Q: One glutamate on this target meets a backbone segment, a phenylalanine, a histidine and an arginine of the starting nanobody. What surrounds it? The target is a MOSC domain-containing protein from Hyphomicrobiales, possibly a single domain of it.

Target: MIEITIFPMRSLPDGSATIAERPIDPEFWDVLVQDDNGELLDEKEDLETYGAAEAAVGLFLLKYPDASVDYH

Starting nanobody: QVQLVETGGGLVQPGGSLRLSCTASGFTIYRRNIHWVRQAPGKGLEWLSSIGGNNGITSYADSVKGRFTISRDNAKNTLYLQMNSLQPDDTAVYFCARDGHPLSGGGRIYWGQGTQVTVSS

Backbone model:
Amino acid sequence: MIEITIFPMRSLPDGSATIAERPIDPEFWDVLVQDDNGELLDEKEDLETYGAAEAAVGLFLLKYPDASVDYH
Amino acid sequence: QVQLVETGGGLVQPGGSLRLSCTASGFTIYRRNIHWVRQAPGKGLEWLSSIGGNNGITSYADSVKGRFTISRDNAKNTLYLQMNSLQPDDTAVYFCARDGHPLSGGGRIYWGQGTQVTVSS
Repeated sequence: MIEITIFPMRSLPDGSATIAERPIDPEFWDVLVQDDNGELLDEKEDLETYGAAEAAVGLFLLKYPDASVDYH
Repeated sequence: QVQLVETGGGLVQPGGSLRLSCTASGFTIYRRNIHWVRQAPGKGLEWLSSIGGNNGITSYADSVKGRFTISRDNAKNTLYLQMNSLQPDDTAVYFCARDGHPLSGGGRIYWGQGTQVTVSS
């Protein structure tokens, strides 16, 4: 099963990025397309709005029409 | 899809200079830590320099401090390596690299294809 997931993201002090878990507000969004083993098939990173992440999901559904979508 | 493409390599005489470029797509260059790495003929990978994503902090290997400068142009989504005072032992394939996505199951490093730098009389 292919999954498309929107991940809320934040920057760390060392310059890297990680998931923004509640109650931390996200700074940007990454969209990952992964198989059952978690292997990355496709991605769009560093989206500045949730709406841009939703748009990326829409485009990925054209490429992966049977994918399930996790909006957070 | 994340891609990195290096350009700017070539043949240069000892003491010369080159500027390498690494154009990124699929991510925003100021949000991730990005590195320059080289591989000399018959040798392993050597880390040269890094620039921190949001903090912009640079670091350098002792072998290149004072000669090489990492920088980026956020509008062009491009990383640079200015290389001065080049010597024959700087001859190598130069790669830009980014650590794999932290939420990926595989964690694979993203590599460019590399660009050849040859320093020869």

A: That is target E45, on an acidic surface with D30, E43 and D46. Nearby lie a hydrophobic patch of F7, M9 and I19, and a turn around P13, D14 and G15. Numbering runs sequentially along each chain, without an antibody scheme. The structures and binding outcomes here are all predictions, with no experimental measurements behind them.

Q: What does N54S do in the binder's CDR2?

A: It is predicted to bind better. N54 rests against target S11, whereas S54 hydrogen-bonds to the backbone of target G15 through both its hydroxyl and its own backbone. Binder N33 gains contact with target S16, and binder N55 with G15, although binder Y110 loses its packing against target E43. The smaller residue probably lets CDR2 settle closer to the turn. This candidate becomes the baseline.

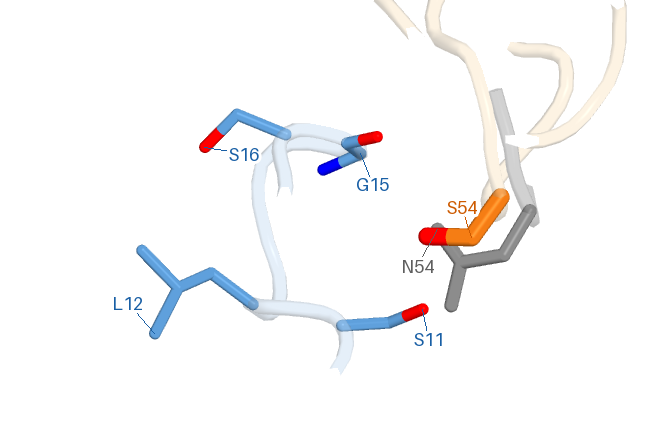
N54S beside target S11, L12, G15 and S16, with the old side chain gray, the new one orange and target residues blue. These views use one predicted model apiece and draw its polar contacts as dashes; the description keeps to bonds found in a majority of the models.

Q: What about T28V in CDR1 together with H101F and P102L in CDR3?

A: Predicted binding is greatly reduced, and the baseline stays. Beforehand, binder T28 contacts target D46, binder H101 hydrogen-bonds to target D30 while lying against M9, L32 and E45, and binder P102 grazes the surface. The candidate has no reliable placement, so its new contacts are unknown. Phenylalanine cannot supply histidine's hydrogen bond, but the three effects cannot be separated.

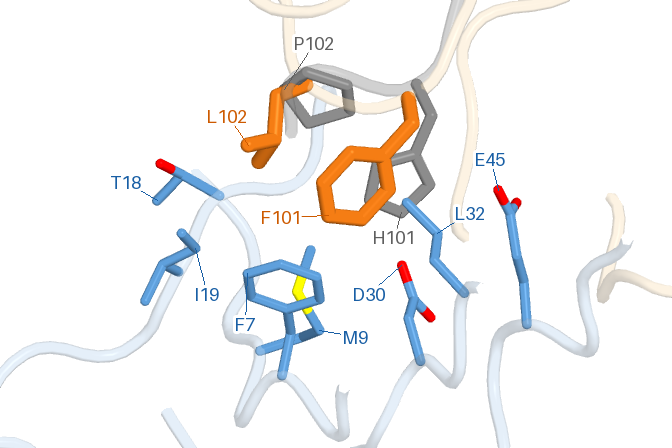
H101F and P102L among target F7, M9, T18, I19, D30, L32 and E45.

Q: And G26S, in CDR1?

A: Predicted binding is essentially unchanged. G26 only brushes target E45 in this baseline, while S26 forms a backbone-to-backbone hydrogen bond with it. Binder Q1 and V2 also add contacts along target D42, E43 and E45. These bring no evident benefit, and the mutation is not kept.

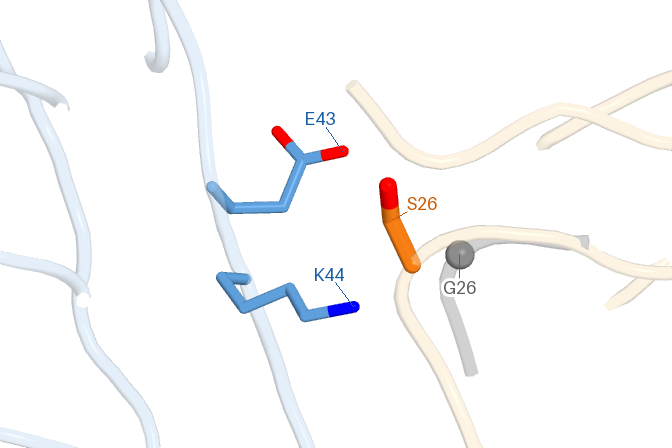
G26S near target E43 and K44.

Q: How does L103Y fare in CDR3?

A: It ranks worse and is dropped. L103 sits against target F7, M9 and I19, with its backbone bonded to Q34. Tyrosine keeps most of this and adds hydrogen bonds to target T18 and the I19 backbone, but leaves M9. Leucine's shape may suit this hydrophobic patch better than a long ring with a polar tip.

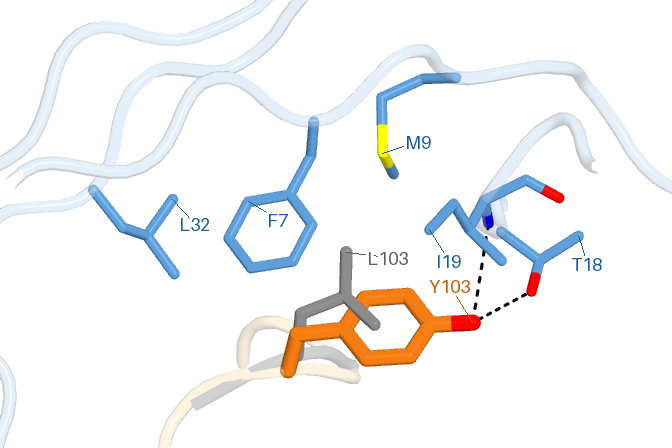
L103Y with target F7, M9, T18, I19 and L32.

Q: What happens with G26S, T28K and I29V together in CDR1?

A: The candidate outperforms the baseline in silico, and all three mutations carry forward. S26 again bonds to the target E45 backbone, K28 keeps threonine's backbone bond and packing with target D46, and position 29 makes no lasting contact either way. Binder Y30 gains a hydrogen bond to target E48, and the binder's N terminus adds contacts. Lysine's positive charge plausibly suits the acidic surroundings, but no candidate isolates it.

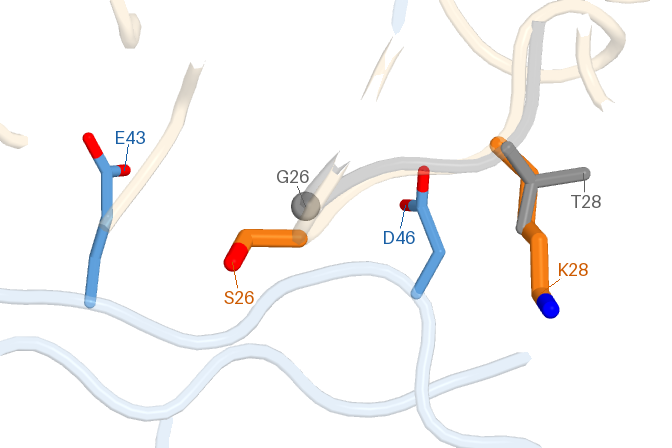
T28K and G26S beside target E43 and D46.

Q: What does S104G change in CDR3?

A: It ranks about the same, so serine stays. S104 leans on target L40, while glycine only skims target L32 and Q34. That suggests the L40 contact contributes little.

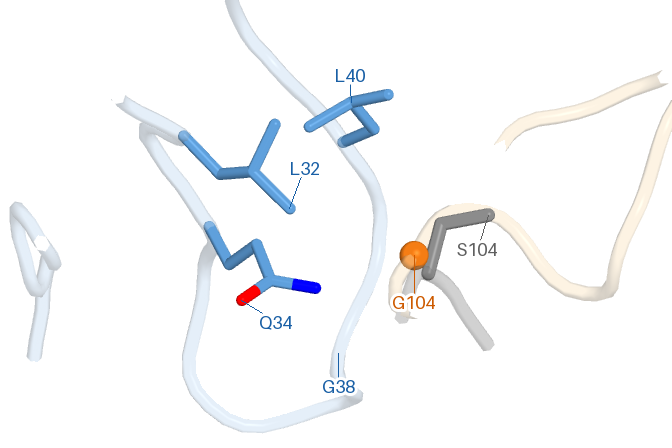
S104G near target L32, Q34, G38 and L40.

Q: And N55G, in CDR2?

A: This is expected to be a much weaker binder. N55 hydrogen-bonds to the backbone of target P13 and D14 and lies against G15. Glycine holds none of these contacts, and its neighbours loosen too: binder S54 loses its backbone-to-backbone bond with G15, and binder N33 its packing against target S16. The asparagine amide, which is retained, appears to anchor CDR2 on the turn.

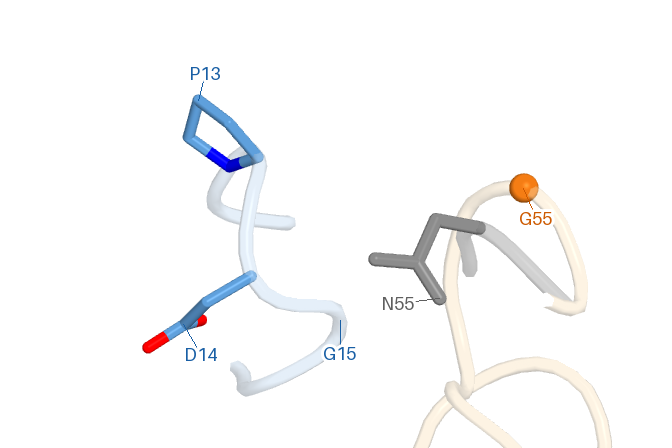
N55G beside target P13, D14 and G15.

Q: How does P102L do by itself?

A: It is predicted to bind worse, so proline remains. P102 lightly touches target M9, A17 and T18, while leucine settles against T18. The contacts do not explain the decline, though proline's rigid ring may help shape CDR3. The drop is smaller than with the earlier triple mutation, hinting that H101F or T28V also costs something, although the baselines differ.

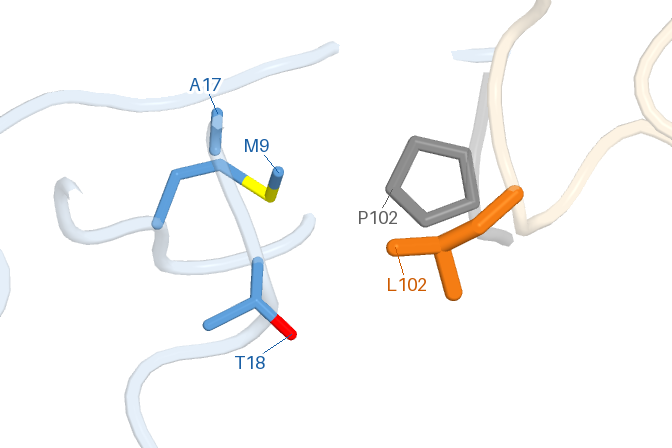
P102L with target M9, A17 and T18.

Q: What about R98W, at the start of CDR3?

A: It ranks far worse and is discarded. R98 forms a salt bridge with target E45, and with tryptophan no dependable complex emerges. Removing a positive partner for E45 is a likely cause, though the bulky ring could also disturb the base of the loop.

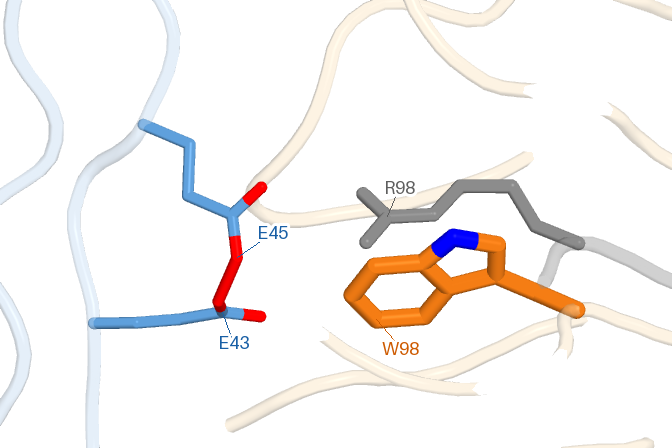
R98W near target E43 and E45.

Q: And Y110A, at the other end of CDR3?

A: Predicted binding is sharply reduced, and tyrosine stays. In this baseline Y110 both hydrogen-bonds to target E43 and lies against it, while alanine makes no stable contact. Binder S26 picks up a bond to E43, but binder V2 and R32 lose packing against target E45 and A17, respectively. The ring may therefore also brace nearby parts of the binder.

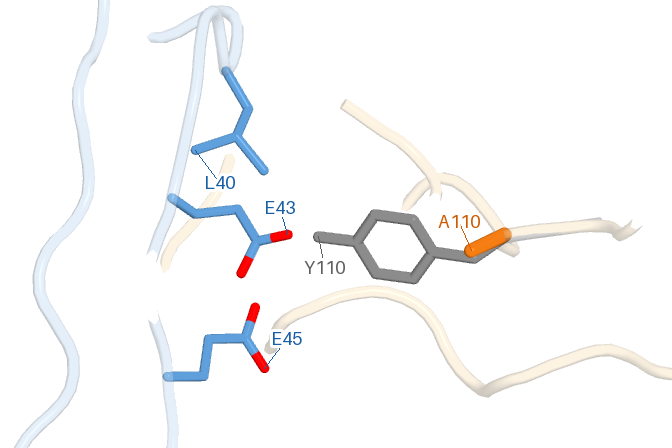
Y110A with target L40, E43 and E45.

Q: What comes of K28Y, N55Y and L103E, one in each CDR?

A: The combination underperforms in silico and is not kept. Y28 preserves the contacts with target D46, Y55 loses hold of the turn, and E103 still meets target F7, I19 and Q34 but not M9. Binder R31 and H101 gain contacts, while Q1, V2 and S26 lose some. The missing asparagine could matter, as could a more negative binder facing an acidic target, but no single mutation can be blamed.

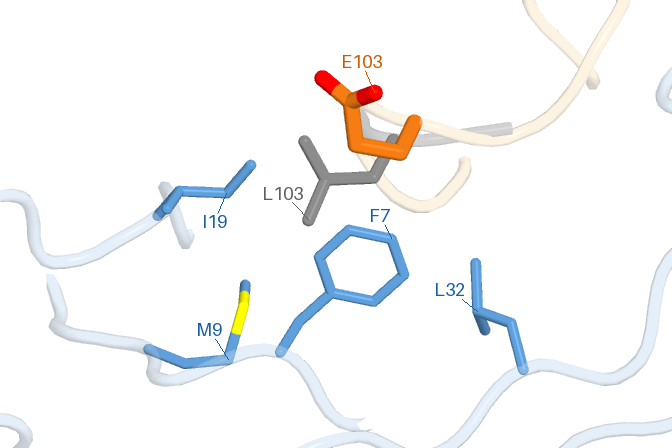
L103E among target F7, M9, I19 and L32.

Q: How does R31Y fare in CDR1?

A: It is expected to be a weaker binder, so the baseline holds. R31 forms salt bridges with target E27 and E48 and rests against F28 and D46. Tyrosine keeps that packing and hydrogen-bonds to E48, but is uncharged. A neutral hydrogen bond seems an incomplete substitute for the ion pairs.

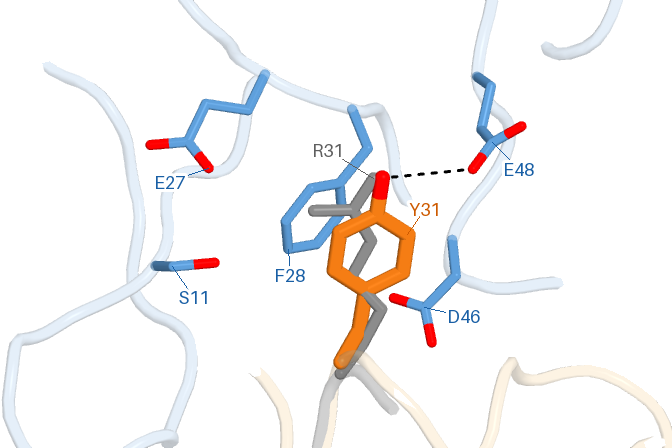
R31Y with target S11, E27, F28, D46 and E48.

Q: And R32Q, next door?

A: That candidate is predicted to bind far worse and is set aside. R32 touches target A17 and forms salt bridges with D30, E45 and D46. The glutamine variant cannot be positioned with any certainty. Being shorter and neutral, glutamine presumably leaves those clustered carboxylates without a countercharge.

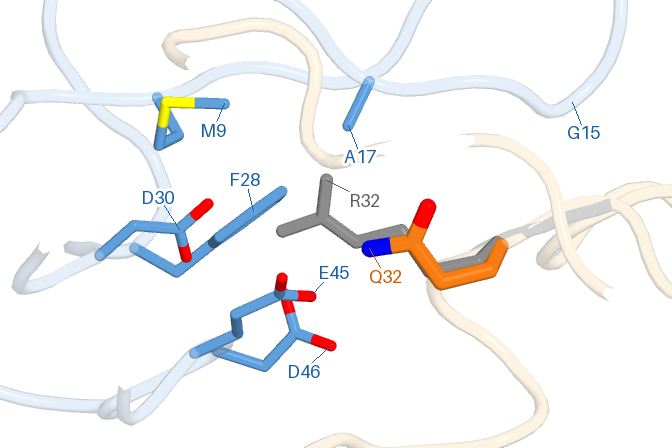
R32Q laid onto the earlier design's pose, with target residues including A17, D30, E45 and D46.

Q: What does N55W do in CDR2?

A: It underperforms badly in silico, and asparagine stays. N55 bonds to the backbone of target P13 and D14, whereas tryptophan yields no trustworthy bound arrangement. Together with the glycine result and tyrosine's lost contacts, this suggests that the turn needs a compact side chain able to hydrogen-bond to it.

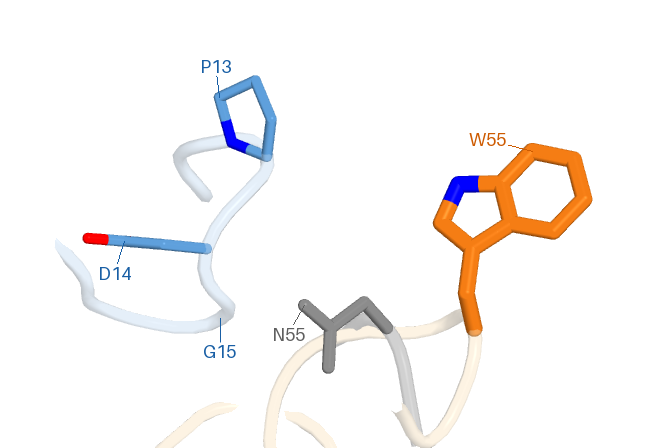
N55W beside target P13, D14 and G15.

Q: What about L103Y on the present baseline?

A: Predicted binding is reduced again, so leucine remains. Tyrosine once more trades target M9 for packing and a hydrogen bond at T18, keeping F7, I19 and Q34. The same outcome on two baselines supports a local preference for leucine.

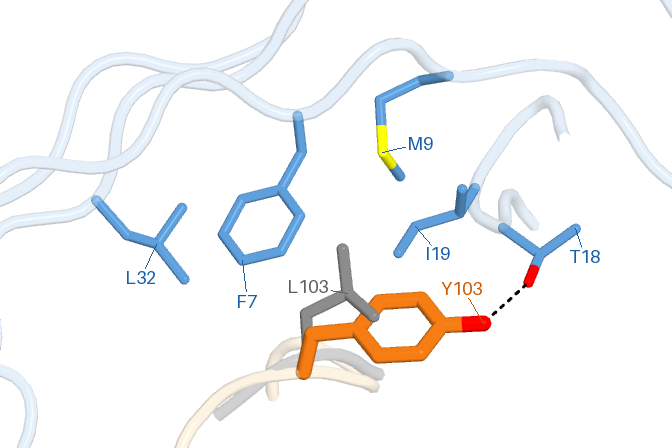
L103Y among target F7, M9, T18, I19 and L32.

Q: And I34T, at the end of CDR1?

A: It ranks better and becomes the baseline. Neither isoleucine nor threonine has a persistent contact with the target. Elsewhere, binder V2 gains a backbone hydrogen bond to target E43 and loses its packing against E45, which hardly explains the gain. An indirect effect on loop position is possible.

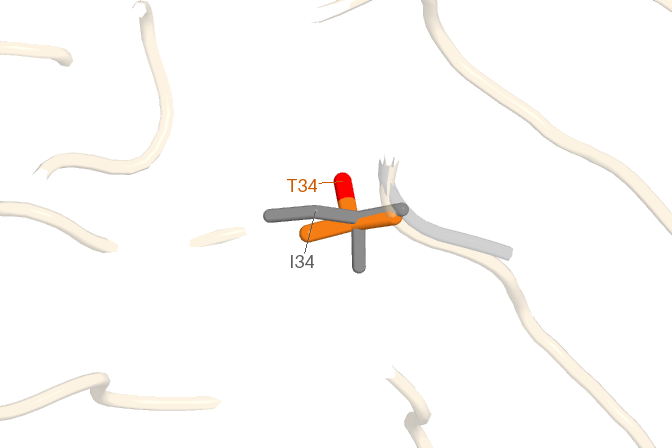
I34T, with no target residue close enough to be drawn.

Q: Which design is best overall?

A: The one carrying G26S, T28K, I29V, I34T and N54S. It is predicted to bind far better than the starting nanobody, and its interface is modelled with confidence.

Final design: QVQLVETGGGLVQPGGSLRLSCTASSFKVYRRNTHWVRQAPGKGLEWLSSIGGSNGITSYADSVKGRFTISRDNAKNTLYLQMNSLQPDDTAVYFCARDGHPLSGGGRIYWGQGTQVTVSS

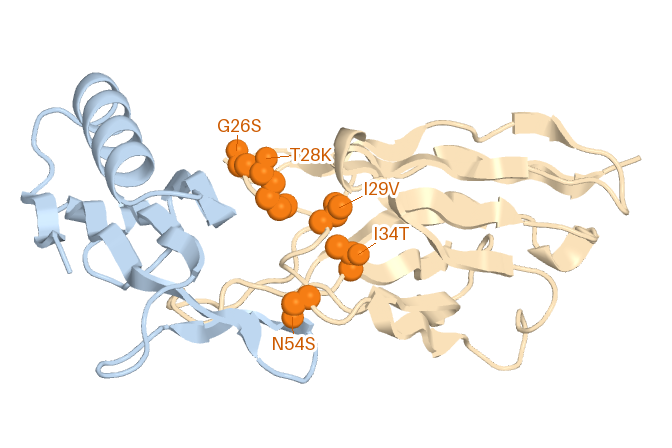
The whole final complex, with the target pale blue, the binder pale orange and side chains that differ from the start as orange spheres.

Q: What does this target want from a binder?

A: The predictions favor positive side chains facing its acidic surface: binder R32 at target D30, E45 and D46, binder R98 at E45, and binder R31 at E27 and E48. At the target's turn they favor small polar residues that bond to backbone, namely binder S54 and N55. In CDR3 they prefer leucine at 103 against the hydrophobic patch, proline at 102, and tyrosine over alanine at 110, although Y110 is not among the final model's steady contacts. Binder H101 and K28 look suitable but are never changed alone, and T34 seems to help indirectly.

They argue against replacing those arginines with neutral residues, removing or greatly enlarging the side chain at 55, and putting tyrosine at 103. Extra hydrogen bonds alone do not ensure better predicted binding. The gains here come from modest changes in CDR1 and CDR2 that leave those arginines, N55 and L103 in place.